Residue replacements in a nanobody designed against a DUF2384 domain-containing protein

The target was a DUF2384 domain-containing protein from Pseudomonadota: MNYKRIFLAGPLERIRMVKEGLPAAQAKQIIADLDMPINTAGWLVHVPVSTFNRKVKNSEVLAPDVSERFLGLAKLIGQVQAMVEESGNPEGFNAKLWTARWLNEPLPAFGGAAPVELMDTMEGQALVSTTLARMQSGAYA

The starting nanobody, numbered sequentially rather than by an antibody scheme, was: EVQLVESGGGLVQAGESLRLSCAASGSNSEIFYGGWYRQPPGKQREGVAAIINGGGADYAESVKGRFAISKANAKNTVYLQMNSLRPEDTAVYYCKVWIGNEWYWGQGTQVTVSS

Structure prediction before any mutation:
Amino acid sequence: MNYKRIFLAGPLERIRMVKEGLPAAQAKQIIADLDMPINTAGWLVHVPVSTFNRKVKNSEVLAPDVSERFLGLAKLIGQVQAMVEESGNPEGFNAKLWTARWLNEPLPAFGGAAPVELMDTMEGQALVSTTLARMQSGAYA
Amino acid sequence: EVQLVESGGGLVQAGESLRLSCAASGSNSEIFYGGWYRQPPGKQREGVAAIINGGGADYAESVKGRFAISKANAKNTVYLQMNSLRPEDTAVYYCKVWIGNEWYWGQGTQVTVSS
């Protein structure tokens, strides 16, 4: 999966992806790339593990609401990747690993809440993305 | 082995300023993410400020306009300028940095603000 491309995609392209449904195999890849704990993944998938595994095996797509949550996570990884590449020093930086770990770090603006606690809603995902962008905003100077 | 050295804490009166430093040694990599956290007496540790790539920053509401985080890439050091200090800023302050694809914590430095 090309996370940076998902981040850079226009909103109409991302809406199309949500409506078509994200392949369950791609959601599984996102969970693996983020080293996501089983309880957190359960919040996002909202189906029994056996049902999810069958959808992966049979190349099935996820429901639009589940697909939107996972596309938001993919978009966040892509945002981190783009940040590193724009800095001109991407050598050795592991964007997937940093994102996985940072999702569990308390945000200063949130007074002790971690970003992962906000990723189950679209408003929360937007707030996390905006906060991350603010921490980078001086890069154009 | 990466080591963090925190400095700049101490006892000051309300309204005064302190500058905290967190210098990384033992790595060829630059700090990507630098953050300051604090633990007030009898309370849980809370985030104060964070910075990526030496660009813009994120702040807790309680410190906006008074504190400024910065990063000096050539020195691999993260700073926290604390102005207009208040008694409620009293805490052990910790830096946390992402360097070489791993998190590192400083040992903590005490900041005490008397009224």

All structures and binding outcomes described here were computed, not measured.

1. F32W in CDR1 with K96R in CDR3 was compared with the starting design, the initial template, and the predicted binding advantage lay with the template. The binder's Trp32 kept the phenylalanine's contacts with target Val84, Phe93 and Trp98 and also reached Met83. Its Arg96 preserved the salt bridge to target Glu105 but lost the lysine's packing there, while its Tyr37 gained a hydrogen bond to the backbone of target Pro106. A poorer fit of arginine may have outweighed these gains, although neither replacement was tested alone.

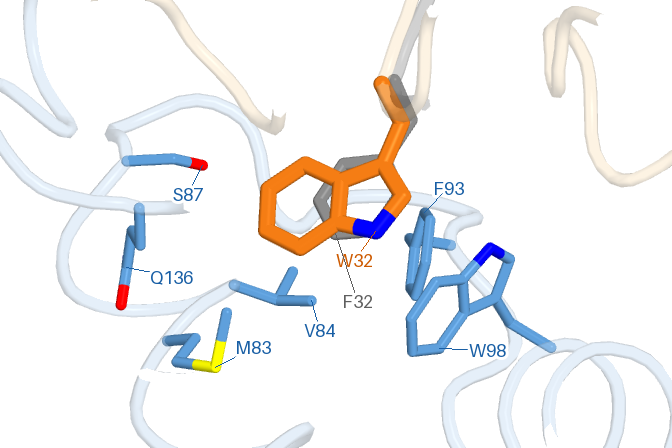
F32W beside target Met83, Val84, Phe93 and Trp98, with the old side chain in gray, the new in orange and target residues in blue. Dashes in these pictures mark polar contacts in a single prediction; the description keeps to bonds found in a majority of the models.

2. Checked in silico, I52L in CDR2 with W103F in CDR3 looked like an upgrade in predicted binding. The binder's Leu52 stayed against target Trp98 and Met135 and exchanged Met83 for Gln136, while its Phe103 covered target Arg101 and Glu105 as the tryptophan had. Target Met135 lost contact with binder Tyr33 but formed a main-chain hydrogen bond with binder Gly56, suggesting a closer seating of CDR2. Both replacements entered the template.

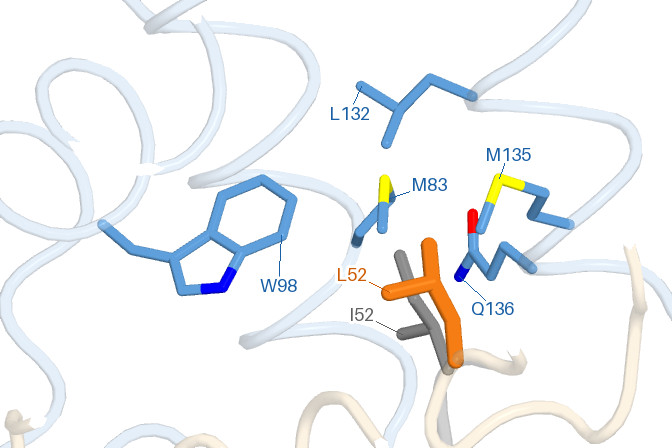
I52L among target Met83, Trp98, Leu132, Met135 and Gln136.

3. Given Y59Q in CDR2 and N101S in CDR3, the nanobody was predicted to bind far worse, and the template was kept. Binder position 59 only grazed the target in either form. The binder's Asn101, however, had hydrogen-bonded to the backbone of target Gly92 and Asn94 and rested against Phe93 and Asn94, whereas serine merely brushed Leu97. The shorter side chain probably could not replace the amide's hold on this loop.

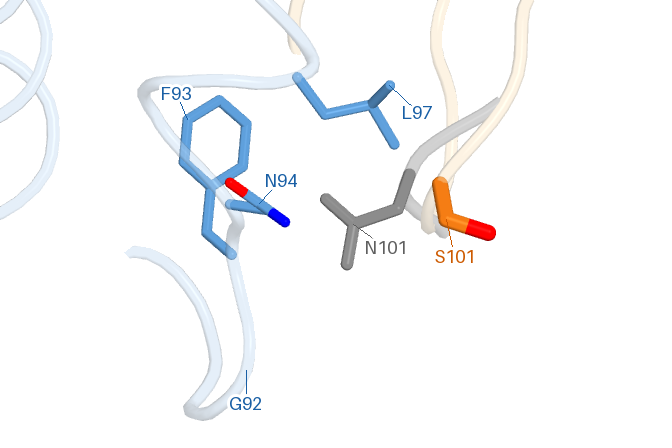
N101S beside target Gly92, Phe93, Asn94 and Leu97.

4. With F32W in CDR1 and A57G in CDR2 in place, the template was outperformed in modelled binding, and the variant succeeded it. The larger ring of binder Trp32 again extended across the hydrophobic patch to target Met83. Binder Gly57 touched the target as lightly as alanine had, but binder Leu52 gained packing with target Leu132 and a main-chain hydrogen bond to Met135, which also regained contact with binder Tyr33. Glycine may have allowed CDR2 to settle. The result also cast suspicion on K96R in round 1.

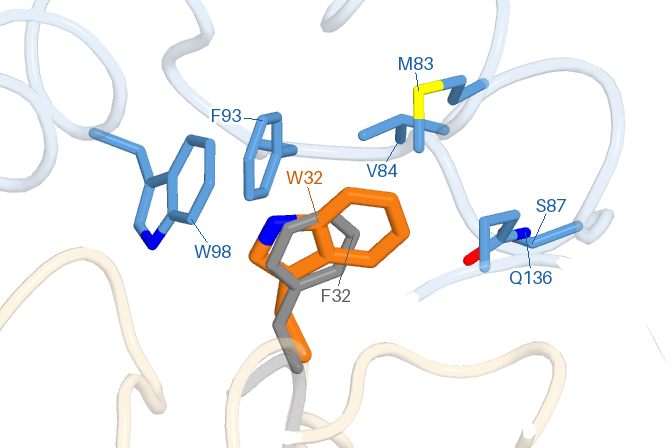
F32W with target Met83, Val84, Phe93 and Trp98.

5. Benchmarked against the template, the variant with K96T and N101S in CDR3 ranked far lower for predicted binding. Threonine at binder position 96 made no lasting contact, forfeiting the salt bridge and packing with target Glu105, and serine again lost the bonds to target Gly92 and Asn94. Binder Tyr37 switched from target Glu105 to Pro106, and binder Gly54 and Gly56 lost their backbone hydrogen bonds. Each replacement removed a polar anchor, so both plausibly contributed.

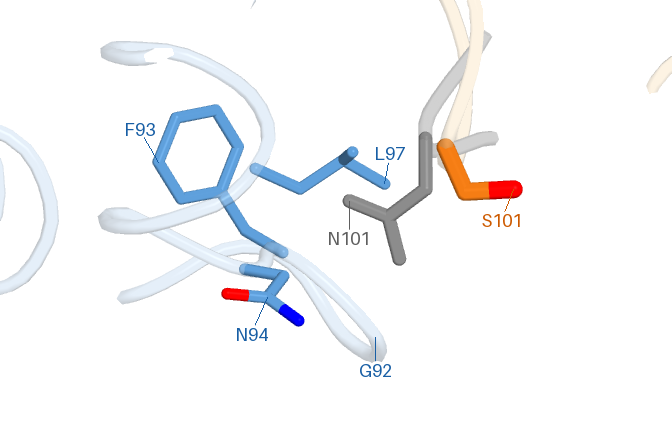
N101S near target Gly92, Phe93, Asn94 and Leu97.

6. W32F in CDR1 with N53L in CDR2 was set against the template, which held the advantage in computed binding. Returning to phenylalanine withdrew the contact with target Met83, while binder position 53 remained at the margin of target Ser87 and Gln136. The smaller ring was therefore the likelier cause, in agreement with round 4.

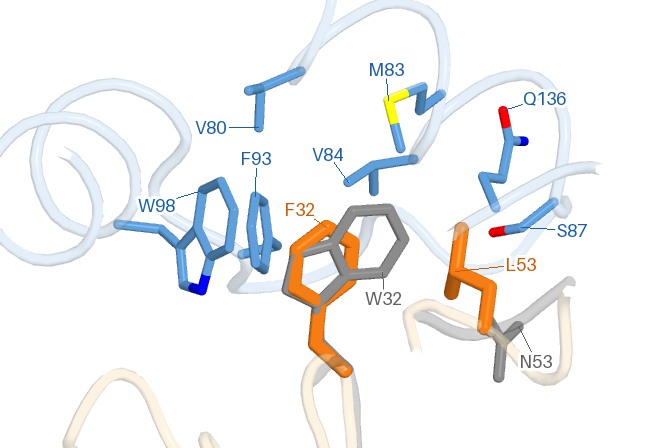
W32F and N53L with target Met83, Val84, Ser87, Phe93, Trp98 and Gln136.

7. On computational testing, W32M in CDR1 with W98V in CDR3 appeared to be a severe downgrade in binding. In the template, binder Trp32 had covered target Met83, Val84, Phe93 and Trp98, and the binder's own Trp98 had lain against target Leu97, Trp98 and Arg101. The variant could not be placed reliably, so its contacts were unknown. Removing both indole rings presumably left too little surface to cover this largely hydrophobic region.

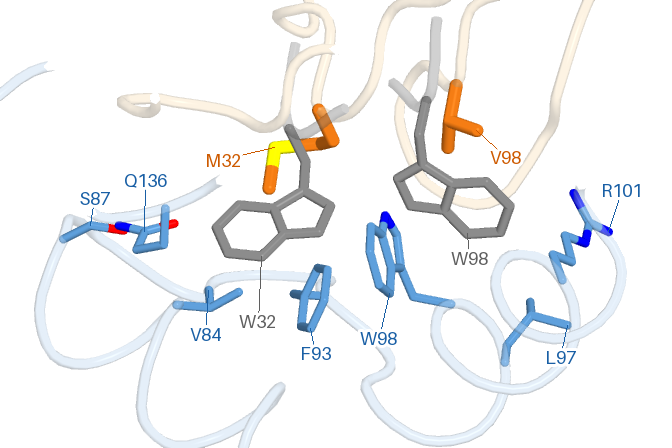
W32M and W98V with target Val84, Phe93, Leu97, Trp98 and Arg101.

8. A nanobody carrying Y59W in CDR2 and W98N in CDR3 was expected to bind much more weakly than the template. Binder Trp59, despite its size, stayed peripheral to target Pro108 and Ala109. Binder Asn98 only skimmed target Trp98, where the indole had packed broadly, and the main-chain bond from binder Leu52 to target Met135 also disappeared. Together with round 7, this suggested that binder position 98 needed a large aromatic face.

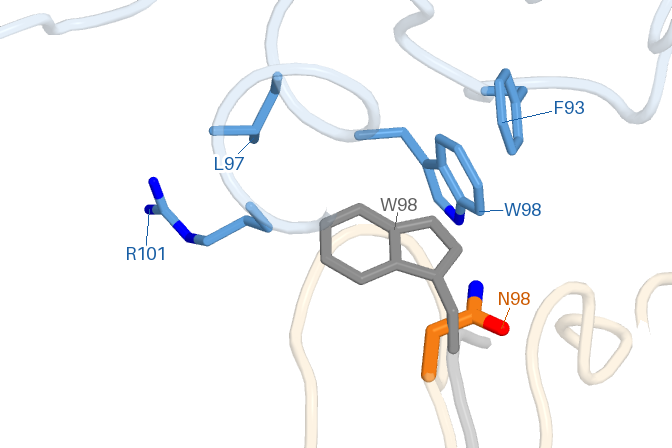
W98N beside target Phe93, Leu97, Trp98 and Arg101.

9. Relative to the template, the CDR2 variant with A50L and G54H placed far lower in modelled binding. Binder Leu50 packed against target Pro108 and Met135, which alanine had scarcely reached, and binder His54 met target Ser87. However, the glycine's backbone hydrogen bond to target Gln136 vanished, and binder Leu52 lost its contact with target Leu132 and its bond to Met135. The added bulk seemed to have displaced the CDR2 main chain.

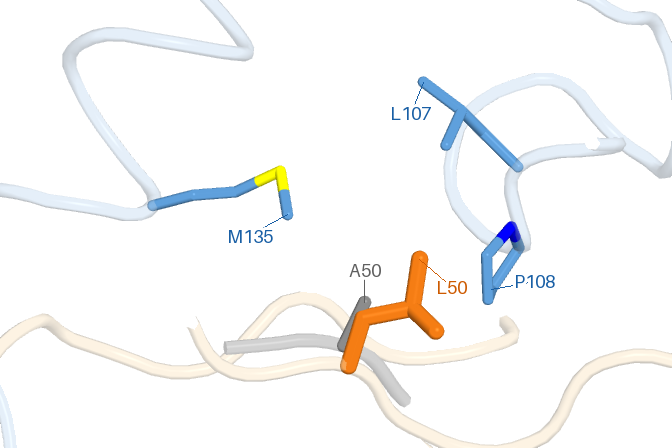
A50L next to target Leu107, Pro108 and Met135.

10. When G54Y in CDR2 and K96S in CDR3 were introduced, the template remained by far the better predicted binder. Like histidine, tyrosine at binder position 54 leaned on target Ser87 and gave up the backbone bond to Gln136. Binder Ser96, short and uncharged, had no stable contact, and target Glu105 lost its salt bridge as well as its hydrogen bond with binder Tyr37. Either replacement could have accounted for the decline.

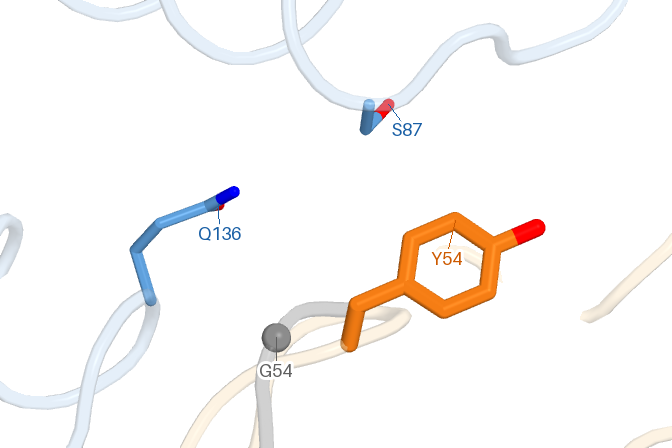
G54Y with target Ser87 and Gln136.

11. Between the template and a variant with Y33F in CDR1 and G57L in CDR2, predicted binding strongly favored the template. Binder Phe33 retained target Trp98 and Trp102 but not Met135, and binder Leu57 made only glancing contacts. The binder's Trp32 left target Met83, and its Leu52 lost target Leu132 and the bond to Met135. These losses undid the contacts gained in round 4, hinting that bulk at position 57 mattered more than the missing hydroxyl.

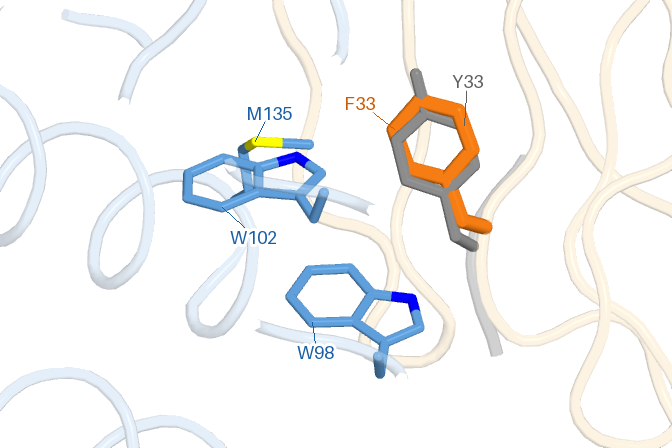
Y33F beside target Trp98, Trp102 and Met135.

12. Examined in silico, Y33E in CDR1 with I51L in CDR2 left predicted binding about the same, and the template stood. Binder Glu33 gave up packing with target Trp102 and Met135 but stayed against target Trp98 and hydrogen-bonded to it. Binder position 51 remained marginal. New main-chain bonds joined binder Gly56 and Gly57 to target Gln136 and Arg134, while binder Tyr37 released target Glu105. The polar gains may have offset these losses.

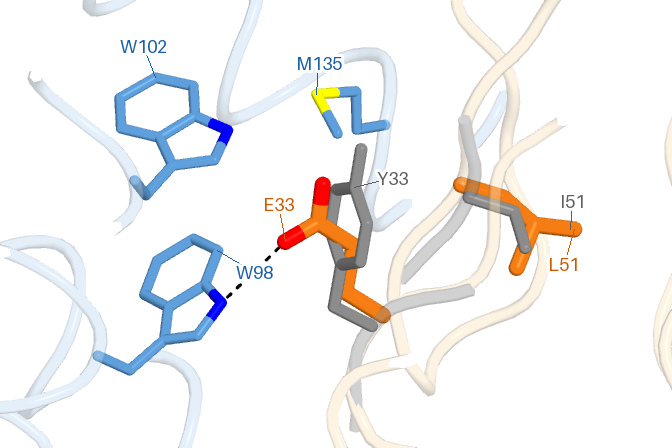
Y33E and I51L with target Trp98, Trp102 and Met135.

13. Once given N53K and D58V in CDR2, the nanobody was predicted to bind better, and it became the template. Where asparagine had hardly made contact, the longer binder Lys53 lay against target Ser87 and hydrogen-bonded to the backbone of Ser87 and Gly88, at a helix end where exposed carbonyls suit an ammonium group. Binder Val58 surrendered the aspartate's salt bridge with target Arg134 and hydrogen bond to Ala109, instead packing against those residues and Met135. Binder Gly57 also gained a main-chain bond to target Arg134. The salt bridge thus appeared dispensable, at least in this pairing.

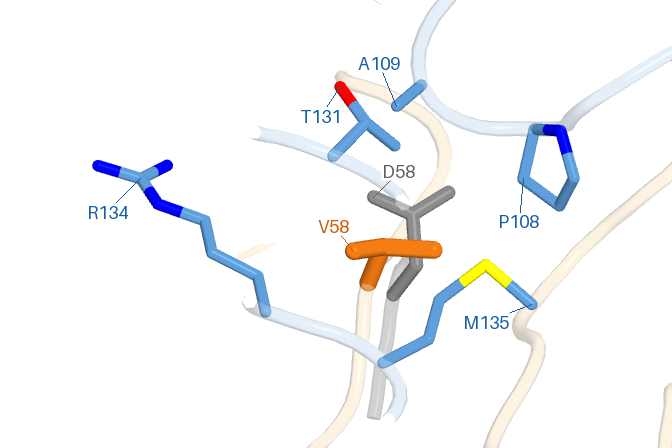
D58V among target Pro108, Ala109, Thr131, Arg134 and Met135.

14. After L52I in CDR2 and N101L in CDR3 were made, the template was still much the stronger binder in the models. Binder Ile52 traded target Leu132 for Met83 and kept its bond to Met135. Binder Leu101, lacking a polar group, lost the bonds to target Gly92 and Asn94 and settled on Leu97. Hydrogen bonds from binder Lys53, Gly54 and Gly56 were lost too, so a disturbed CDR2 may have compounded the loss of the amide.

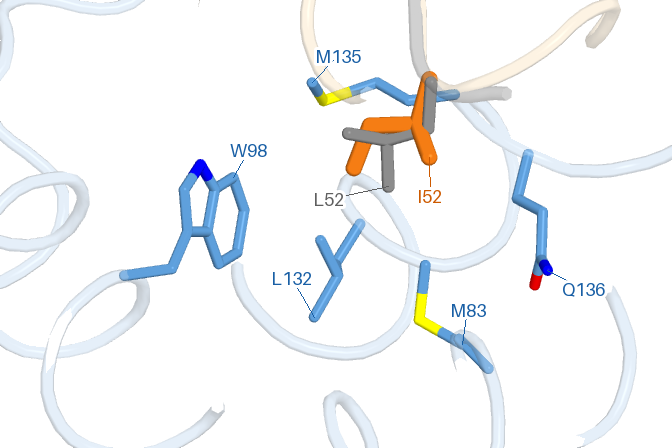
L52I with target Met83, Trp98, Leu132, Met135 and Gln136.

15. Judged against the template, G54S in CDR2 with F103L in CDR3 ranked much lower for computed binding. Even serine at binder position 54 lacked the backbone bond to target Gln136, suggesting that the turn relied on a conformation favorable only for glycine. Binder Leu103 did not reproduce the ring's packing against target Arg101, which also lost its salt bridge with binder Glu102. A flat aromatic face may have helped to position that arginine.

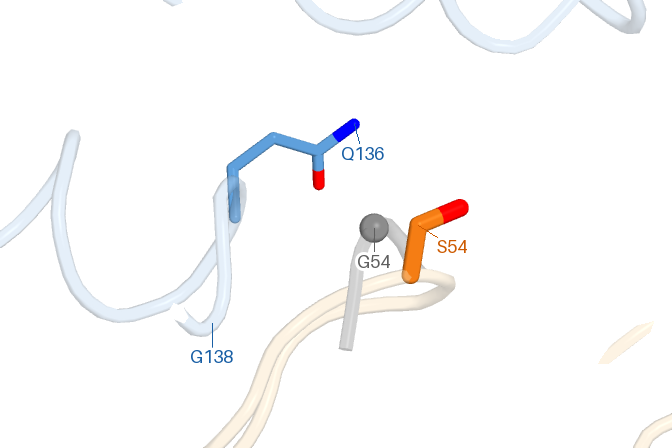
G54S near target Gln136 and Gly138.

16. When modelled, A50L with G55V, both in CDR2, looked like a large step down in binding. In the template, binder Ala50 had lightly touched target Leu107, Pro108 and Met135, and binder Gly55 had skirted target Met135 through Gly138. No dependable arrangement of the complex emerged, so contacts could not explain the result. Crowding was plausible, particularly as A50L had also featured in round 9.

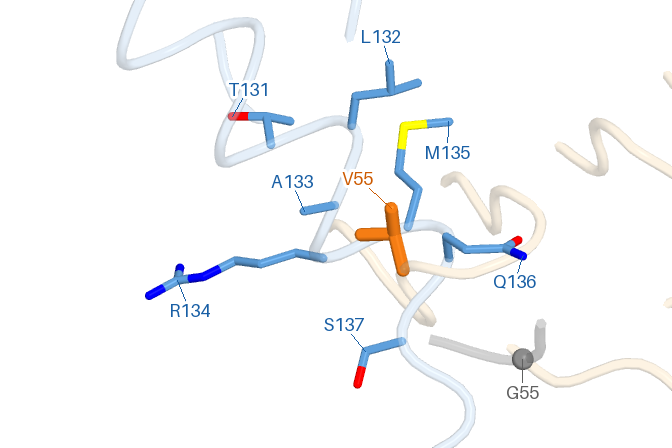
G55V, with the variant laid onto the template's pose, beside target Thr131 through Ser137.

17. With G55N in CDR2 and N101W in CDR3, the nanobody was expected to bind far less well than the template. Binder Trp101 lay against target Gly92 and Asn94 without the asparagine's hydrogen bonds, and binder Asn55 only grazed target Ser137. The binder's Leu52, Lys53 and Gly54 lost their links to target Leu132, Gly88 and Gln136, respectively. Bulk apparently could not substitute for the amide, although distortion of CDR2 may have mattered as much.

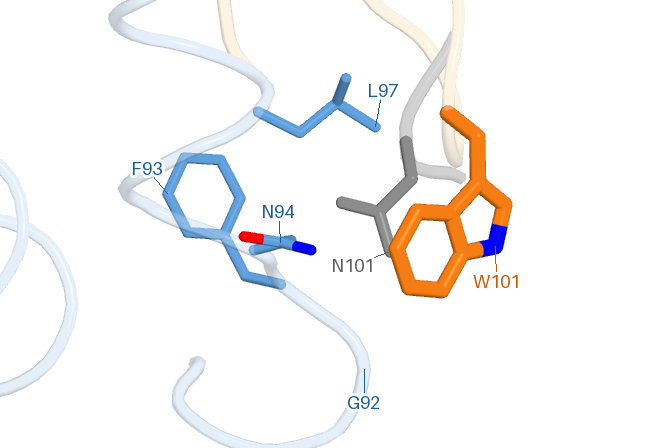
N101W beside target Gly92, Phe93, Asn94 and Leu97.

18. Introducing G57L in CDR2 and E102D in CDR3 left the template far ahead in predicted binding. Binder Asp102 maintained the salt bridge to target Arg101, whereas binder Leu57 exchanged the main-chain bond with target Arg134 for contact with Tyr140. As in round 11, binder Leu52 lost target Leu132 and its bond to Met135, and binder Trp32 left target Met83, here gaining Ser87 and Pro90. The recurring pattern pointed to G57L as the likelier cause.

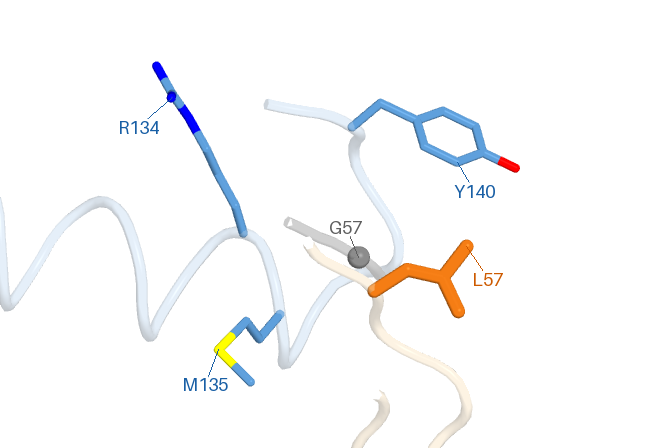
G57L with target Arg134, Met135 and Tyr140.

The best design was the template established in round 13, which carried F32W, I52L, N53K, A57G, D58V and W103F. It was predicted to bind far better than the starting nanobody, through a confidently modelled interface. Its sequence was: EVQLVESGGGLVQAGESLRLSCAASGSNSEIWYGGWYRQPPGKQREGVAAILKGGGGVYAESVKGRFAISKANAKNTVYLQMNSLRPEDTAVYYCKVWIGNEFYWGQGTQVTVSS

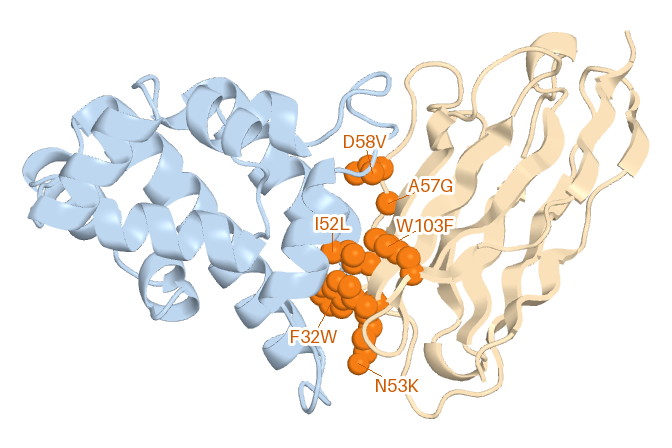
The whole final complex, with the target in pale blue, the binder in pale orange and side chains differing from the start as orange spheres.

Because replacements were always paired, preferences at single positions remained inferences. The predictions favored large aromatic side chains around target Trp98, with tryptophan at binder position 32 reaching target Met83 and another at binder position 98 spanning target Leu97 and Arg101. Binder Tyr33 joined this cluster, although glutamate was tolerated alongside I51L. In CDR3, they favored lysine at 96 for target Glu105, asparagine at 101 for the backbone of target Gly92 and Asn94, and an aromatic ring at 103 against target Arg101, which also paired with the binder's acidic residue 102.

In CDR2, the predictions favored a main chain lying close enough to hydrogen-bond along target Arg134 to Ser137, with binder positions 54 to 57 all glycine. Around that stretch, the binder's Leu52 and Val58 supplied aliphatic packing near target Met135, and its Lys53 reached the helix end at target Ser87. They disfavored variants that enlarged binder Ala50, added side chains at 54, 55 or 57, shrank Trp32 or Trp98, or replaced Lys96 or Asn101. New side-chain packing was generally a poor exchange when it cost the hydrogen bonds of the CDR2 main chain.